# Reshaping a nanobody against a LexA DNA-binding domain protein

A phenylalanine on a helix marks this site, between a short strand at the start of the chain and a lysine at its end. The target is a LexA repressor DNA-binding domain-containing protein from Bacillus, and the binder is a nanobody with three binding loops, CDR1 to CDR3.

Target sequence: MRKITERQFETLQVIENYINEKGFAPTYRELMNMLGLTSPSTVKGLLDALKRKEYVTWEAGSPRTLKVIK

Starting nanobody: QVQLVESGGGLVQAGGSLRLSCAASGSSGRTYYSGWYRQAPGKERELVAAIHMNGSTKYADSVKGRFTISRDNAKNTVYLQMNSLKPEDTAVYYCNFILVRKDGGYYVLDEYWGKGTPVTVSS

Computed backbone of the complex, before any changes:
């Protein structure tokens, strides 16, 4: 039941790959750069959608707390 | 329809080994996540081991160094090699898959659970 757009799925995979390679979560800016985006509001929109669909979570105001739930 | 076919459980003496298998059939989707959970009588189901699409793995602390998860993506099959078995490993083991498929401009992720395979480790 969890439909996501192709861009949202790409975002999820980029987060997972970063954590797998680095052992810690990306920052907003790192994620922006990896997705080829220049607008923080676009990245926020992608993350908010993924959070609403229960794919990711984070602690507000705390860097490197982005977490993939499954 | 997706069907999960589990095998490899049974009765084994402490110190022995078992290899569990679980194949997901009947889907055009790809494996996004697969793994094994277990549930002993009177206890909650707990993660044993999992492997993600990107190849990263997770293990419960109680099984690290003794159990190894692996997969065959071509067969949509996940395996659990269980060595140095202890009576505390006695449980019903459930395979778990999340499959991903494309549906127009969207991806759909669906979760599936096996019926469970009993493992008994006698002292």
């Amino acid at each position: 039941m969890r439909k996501i757009t192709e861009r949202q799925f790409e975002t999820l995979q980029v987060i997972e790959n970063y954590i797998n390679e680095k052992g810690f979560a990306p920052t907003y800016r790192e994620l922006m750069n990896m997705l080829g985006l220049t607008s923080p509001s676009t990245v926020k929109g992608l993350l908010d959608a993924l959070k609403r669909k229960e794919y990711v979570t984070w602690e507000a105001g705390s860097p490197r707390t982005l977490k993939v739930i499954k | 329809q997706v069907q999960l076919v589990e095998s490899g459980g049974g009765l084994v003496q402490a110190g022995g080994s078992l290899r569990l298998s679980c194949a997901a059939s009947g889907s055009s989707g790809r494996t996004y996540y697969s793994g094994w959970y277990r549930q002993a009588p009177g206890k909650e189901r707990e993660l044993v081991a999992a492997i993600h699409m990107n190849g990263s793995t997770k293990y419960a602390d109680s099984v690290k160094g003794r159990f190894t998860i692996s997969r065959d993506n071509a067969k949509n099959t996940v395996y659990l090699q269980m060595n140095s078995l202890k009576p505390e490993d006695t449980a019903v083991y459930y395979c778990n898959f999340i499959l991903v498929r494309k549906d127009g401009g969207y991806y759909v992720l669906d979760e599936y659970w096996g019926k469970g395979t009993p493992v008994t480790v006698s002292s």

All structures and changes in binding here are computed, and none has been checked by experiment. Numbering runs sequentially along each chain and follows no antibody scheme. Each round makes substitutions in the running best, initially the starting nanobody.

## Round 1: Tyr32 to Asp, Tyr33 to Phe, Gly105 to Leu, Tyr106 to Gln

One would expect this variant to bind far more weakly than the running best. Beforehand, Tyr32 in CDR1 rests on target Phe9 and hydrogen-bonds to target Glu16, while Tyr106 in CDR3 covers the target's strand. The variant cannot be placed reliably, so repulsion between Asp32 and that glutamate is only a possibility.

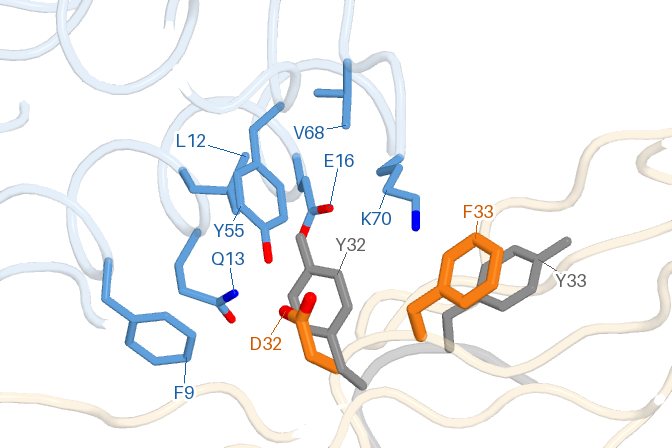
Tyr32 to Asp and Tyr33 to Phe near target Phe9, Glu16 and Lys70, with old side chains gray, new ones orange and target residues blue. In every panel, a dashed line is a polar contact in that particular model; the text goes by what most predictions agree on, which may be fewer bonds.

## Round 2: Val100 to Ala, Asp103 to Gly, Tyr106 to Trp, Tyr107 to Trp

These CDR3 substitutions leave the predicted hold on the target looser. Both tryptophans keep the tyrosines' contacts, but Ala100 no longer reaches target Phe9, and Gly103 gives up a salt bridge to target Lys3. Tyr32 also loses its hydrogen bond, and these losses may outweigh gains elsewhere.

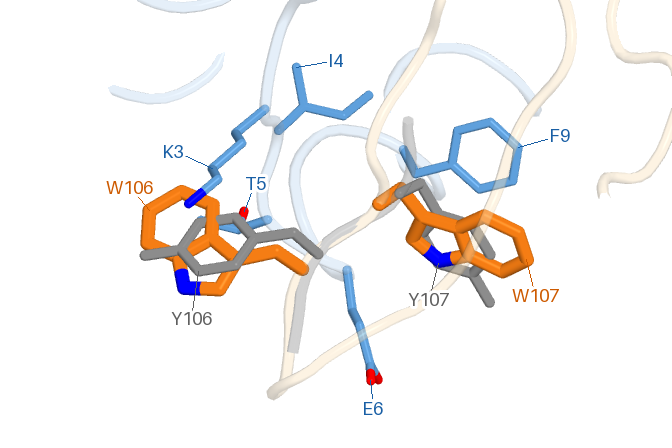
Tyr106 to Trp and Tyr107 to Trp along target Lys3 through Glu6 and Phe9.

## Round 3: Met53 to Glu, Lys102 to Asp, Tyr107 to Trp

Under these substitutions, modelled binding is far worse. Lys102 originally pairs with target Glu6, and Met53 in CDR2 grazes target Gln13. No dependable structure emerges, but adding acids beside a helix bearing glutamates plausibly causes repulsion.

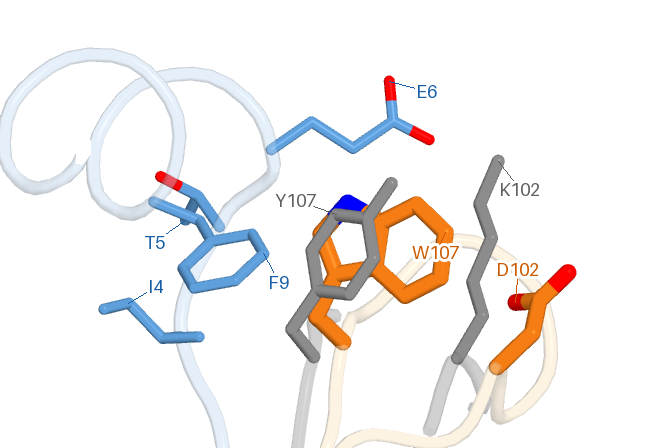
Tyr107 to Trp and Lys102 to Asp near target Glu6 and Phe9.

## Round 4: Tyr32 to Ile, Asn54 to Glu, Tyr107 to Trp

With this set included, the binder is expected to fall far behind the running best. Asn54 in CDR2 normally hydrogen-bonds to the target's Asn17 and Glu16 backbone. The new arrangement is uncertain, though glutamate cannot donate hydrogen bonds as asparagine does, and Ile32 lacks tyrosine's hydroxyl.

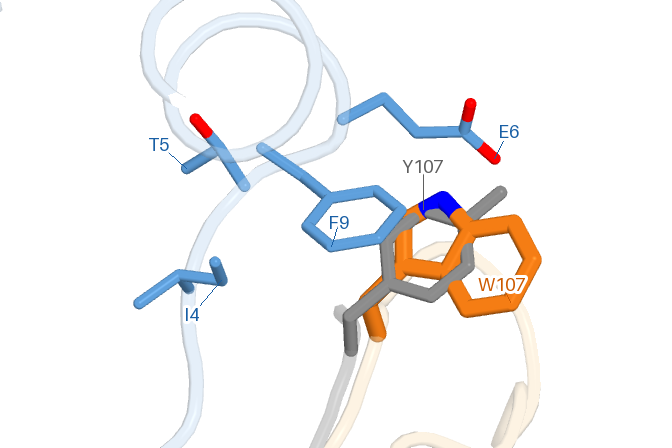
Tyr107 to Trp beside target Ile4, Glu6 and Phe9.

## Round 5: Tyr32 to Ala, Asn54 to Ser, Asp103 to Leu, Leu109 to Ile

After these substitutions, predicted affinity is much lower. They alter three polar contacts at once, along with the CDR3 leucine that lies against target Ile4 and Tyr55. Without a trustworthy complex, the cause stays unresolved.

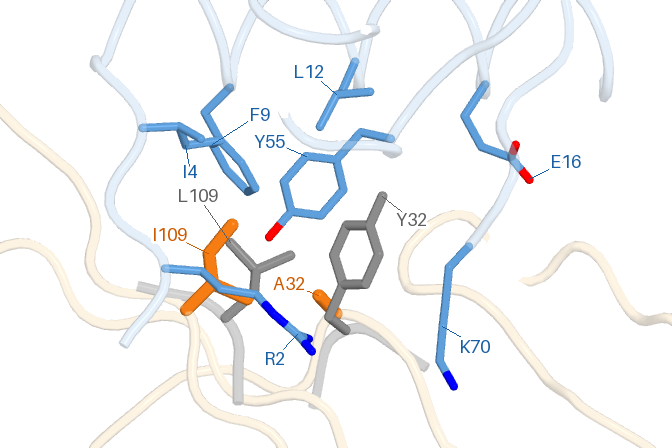
Leu109 to Ile and Tyr32 to Ala near target Ile4, Phe9, Glu16 and Tyr55.

## Round 6: Ile98 to Pro, Gly104 to Lys, Leu109 to Ser

One would expect much weaker binding from this variant. In the running best, Ile98 leans on target Lys70, Gly104 skims target Glu6, and Leu109 meets target Ile4 and Tyr55. Adding proline or removing glycine could distort CDR3, but there is no reliable structure to check.

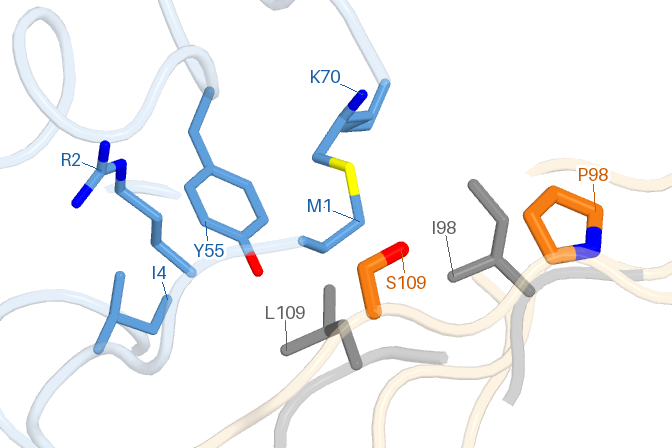
Leu109 to Ser and Ile98 to Pro near target Ile4, Tyr55 and Lys70.

## Round 7: His52 to Arg, Ser56 to Ala, Tyr106 to Asn, Tyr107 to Val

This set leaves the predicted hold tighter and is carried forward. His52 in CDR2 hardly reaches the target, whereas the longer, positive Arg52 forms a salt bridge with the target's Glu16, touches its Val68 and hydrogen-bonds to its Lys70 backbone.

Val107 preserves the backbone pairing with target Ile4 and the packing against target Glu6 and Phe9, and Ala56 stays on target Asn20. Asn106 makes lighter contact, and Lys102 loses its salt bridge. Arginine is an attractive explanation, but its contribution is not isolated.

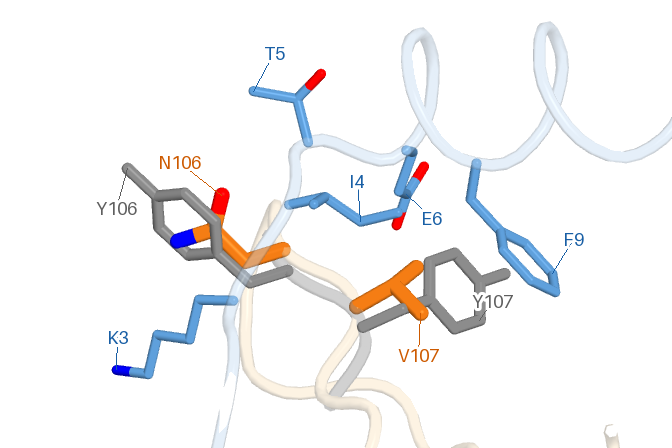
Tyr107 to Val and Tyr106 to Asn along target Lys3 through Glu6 and Phe9.

## Round 8: Leu109 to Ser

Under this substitution, computed binding is better, and serine joins the running best. Leucine's packing against target Ile4, Phe9 and Tyr55 gives way to a hydrogen bond with that tyrosine, while backbone pairing with target Arg2 persists. Gly105 gains a backbone bond to target Glu6 as Asp103 loses its salt bridge.

A small polar residue may let CDR3 settle along the strand. This also suggests that round 6 suffered from its other substitutions, although the background differs.

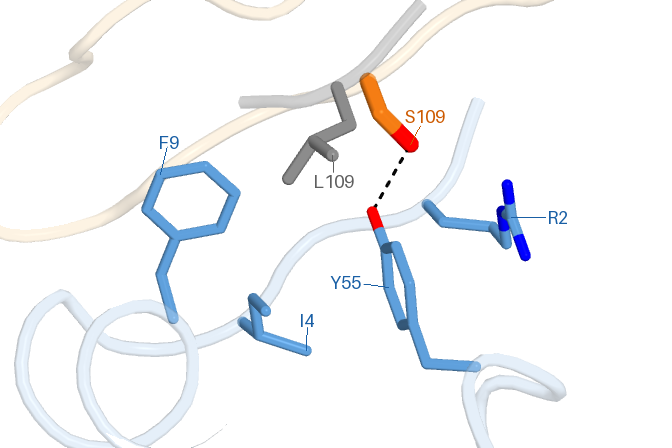
Leu109 to Ser among target Arg2, Ile4, Phe9 and Tyr55.

## Round 9: Lys58 to Glu, Asn106 to Tyr, Val108 to Asp, Ser109 to Phe

As long as these are included, the binder is predicted to underperform the running best. Phe109 adds packing but forfeits the hydrogen bonds to target Arg2 and Tyr55, and Asp108 loses touch with target Met1. Tyr106's broader contact apparently cannot compensate, and position 58 stays off the interface.

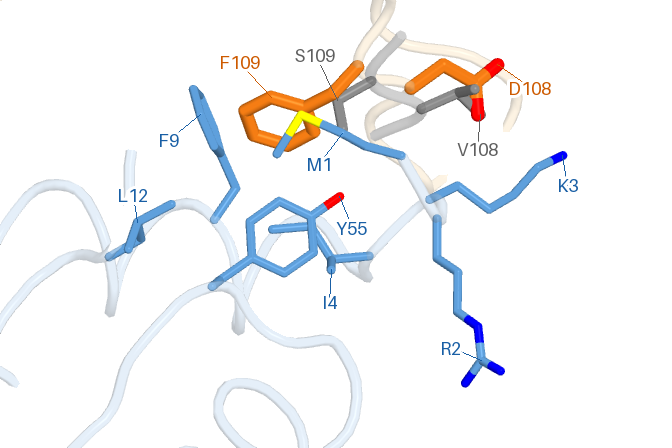
Ser109 to Phe and Val108 to Asp near target Met1, Arg2, Lys3 and Tyr55.

## Round 10: Ser109 to Arg

After this substitution, modelled affinity is lower. Arg109 loses the hydrogen bond to target Tyr55 and bonds to the target's Lys70 backbone, which Arg52 releases. Val108 and Asp110 come off target Met1. New salt bridges appear elsewhere, so extra charge pairs need not mean an improvement.

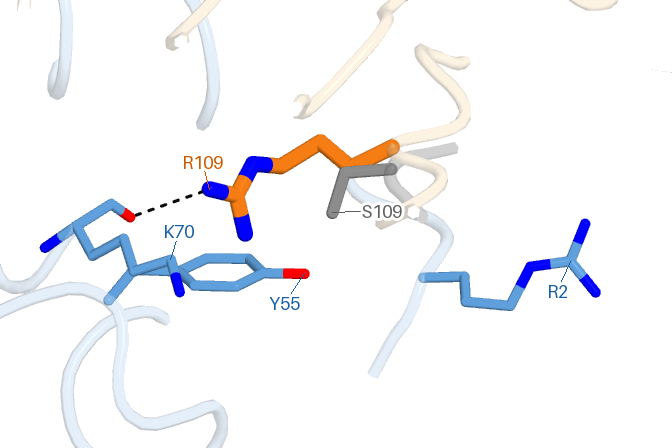
Ser109 to Arg beside target Arg2, Tyr55 and Lys70.

## Round 11: Ile98 to Thr, Val100 to Phe, Gly105 to Ser, Val107 to Ala

One would expect this variant to bind far less tightly. Both original valines touch target Phe9, so enlarging one and shrinking the other may spoil the fit around its ring. The variant's placement is too uncertain to confirm this.

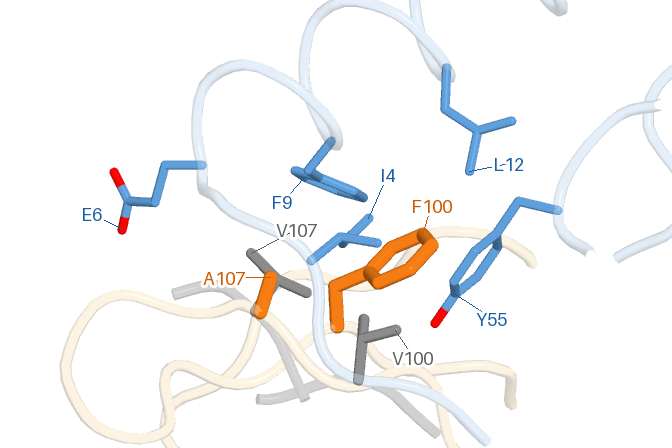
Val107 to Ala and Val100 to Phe around target Ile4, Phe9 and Tyr55.

## Round 12: Tyr32 to Val, Tyr33 to Trp, Asn96 to Tyr, Val107 to Glu

These substitutions leave the computed hold far looser, and the nanobody docks differently. Val32 makes no lasting contact, Trp33 and Tyr96 leave target Lys70 for target Gly23 and Phe24, and Glu107 leaves the strand for target Gly61 and Ser62. The original site probably no longer fits.

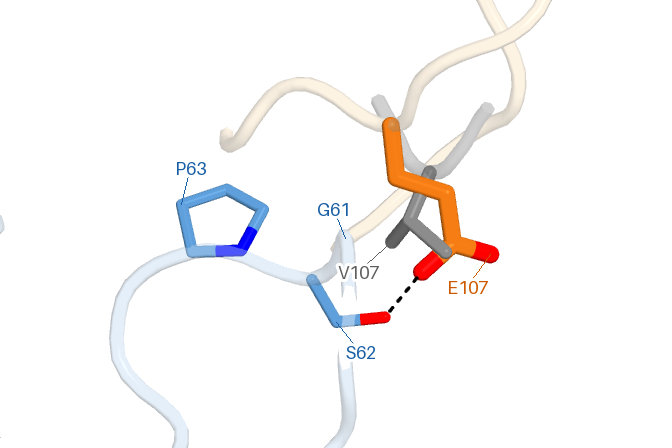
Val107 to Glu near target Gly61, Ser62 and Pro63, with the old binder overlaid on the new pose.

## Round 13: Ala56 to Ser, Ser109 to Phe, Glu111 to Asp

Under this combination, predicted binding is worse. Ser56 still meets target Asn20, but Phe109 again sacrifices the hydrogen bond to target Tyr55. Asp111, one carbon shorter than glutamate, loses the salt bridge to target Lys70. Either loss could matter.

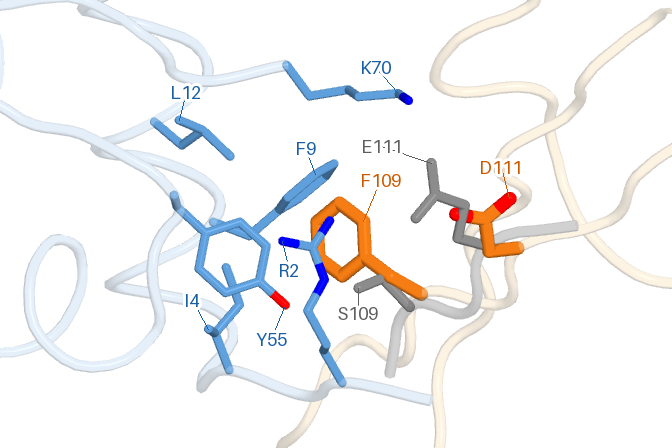
Ser109 to Phe and Glu111 to Asp near target Phe9, Tyr55 and Lys70.

## Round 14: Ser34 to Ala, Lys58 to Glu, Val100 to Ile

With these included, the binder is expected to outbind the running best, and all three are kept. Only position 100 steadily touches the target, where isoleucine's extra carbon may fit more snugly against target Phe9. Arg52 shifts its backbone contact from target Lys70 to Ile69. Indirect effects of Ala34 or Glu58 remain possible.

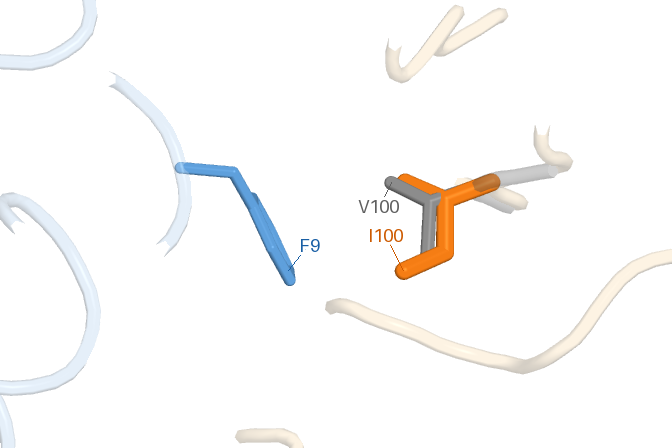
Val100 to Ile against target Phe9.

## Round 15: Tyr32 to Gly, Arg52 to His, Val108 to Glu

After these substitutions, computed affinity is much lower, and no convincing complex forms. They remove two side chains that bond to target Glu16, including the ring spanning target Phe9, Leu12 and Tyr55. They also put a charge where valine meets target Met1 and Lys3. Any of these could contribute.

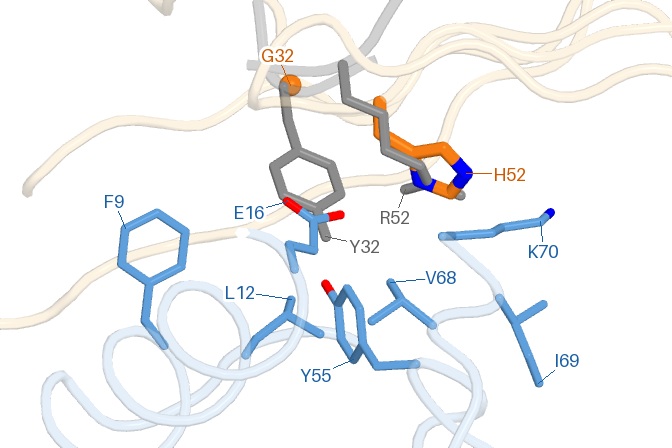
Arg52 to His and Tyr32 to Gly near target Phe9, Glu16, Val68 and Ile69.

## Round 16: Ala56 to Ser, Asn96 to Leu, Ile98 to Thr

One would expect far weaker binding here. Ser56 keeps its contact, but the cradle around target Lys70 comes apart: Leu96 cannot make asparagine's hydrogen bond, Thr98 loses isoleucine's packing, and framework Tyr37 loses its hydrogen bond too. That lysine appears to be an anchor.

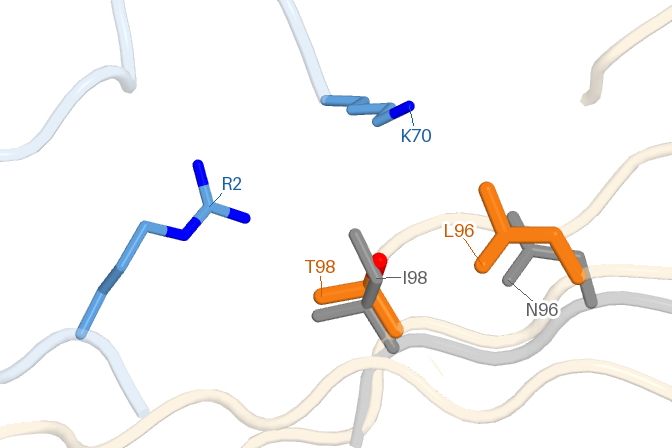
Ile98 to Thr and Asn96 to Leu near target Arg2 and Lys70.

## Round 17: Asp103 to Ser

This substitution leaves the predicted hold about as it was and is not adopted. By now Asp103 only brushes target Lys3, so serine's lack of contact probably costs little.

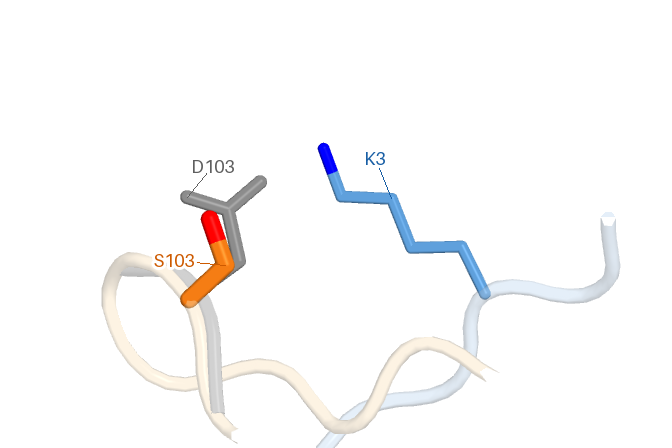
Asp103 to Ser near target Lys3.

## Round 18: Val107 to Phe

Under this substitution, modelled binding is far worse. Phe107 retains valine's partners, yet hydrogen bonds vanish between Gly105 and target Glu6, Ser109's side chain and target Arg2, and Tyr37 and target Lys70. The ring seems to fit locally at the expense of the surrounding interface.

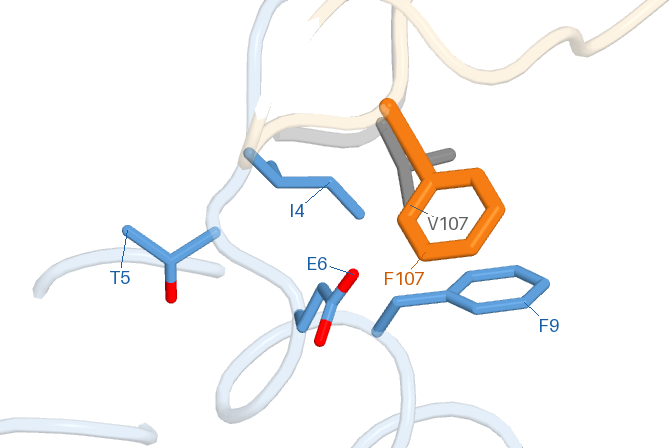
Val107 to Phe beside target Ile4, Glu6 and Phe9.

## Round 19: Arg52 to His, Glu58 to Arg, Val107 to Tyr, Ser109 to Phe

As long as these are present, the binder is predicted to trail the running best by far. His52 replaces the salt bridge to target Glu16 with a hydrogen bond and misses target Val68 and Ile69, while Arg58 scarcely reaches the target. Phe109 drops serine's side-chain bonds, and Tyr107 restores bulk without new partners. Lys102's recovered salt bridge apparently cannot make up the difference.

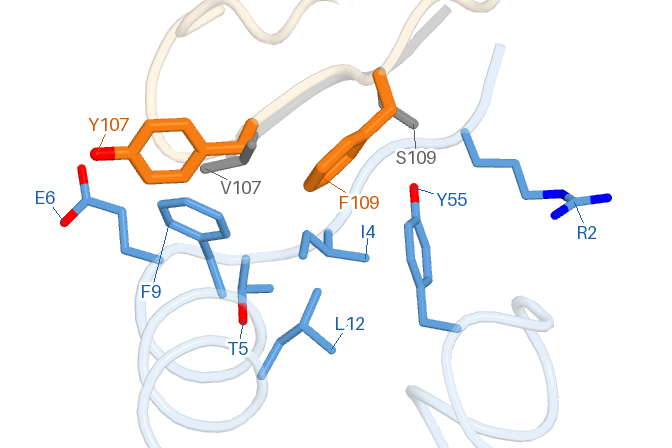
Val107 to Tyr and Ser109 to Phe near target Arg2, Ile4, Phe9 and Tyr55.

## The resulting design and what the target wants

The best design overall comes from round 14 and is predicted to bind far better than the start, with a confidently modelled interface. It carries Ser34 to Ala, His52 to Arg, Ser56 to Ala, Lys58 to Glu, Val100 to Ile, Tyr106 to Asn, Tyr107 to Val and Leu109 to Ser.

Final nanobody: QVQLVESGGGLVQAGGSLRLSCAASGSSGRTYYAGWYRQAPGKERELVAAIRMNGATEYADSVKGRFTISRDNAKNTVYLQMNSLKPEDTAVYYCNFILIRKDGGNVVSDEYWGKGTPVTVSS

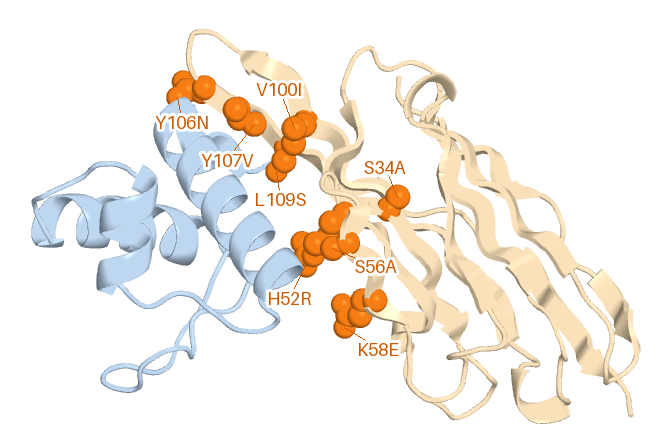
The final complex, with the target pale blue, the binder pale orange and side chains that differ from the start as orange spheres.

The predictions favor a CDR3 that pairs its backbone with the target's first strand through Gly105, Val107 and Ser109. Single substitutions give the clearest guidance: compact valine over phenylalanine at 107, and small, polar serine over leucine or arginine at 109. Position 103 tolerates losing its charge.

Grouped substitutions suggest the rest. Target Phe9 appears to suit aromatic Tyr32 and a branched aliphatic residue at 100, while target Glu16 suits positive Arg52 and the hydrogen-bond donors Tyr32 and Asn54. Around target Lys70, the models favor polar Tyr37 and Asn96, hydrophobic Ile98 and the full reach of Glu111. They argue against stripping the ring from 32, placing acids at 53, 54 or 102 beside the helix, and adding bulk at 107 or 109.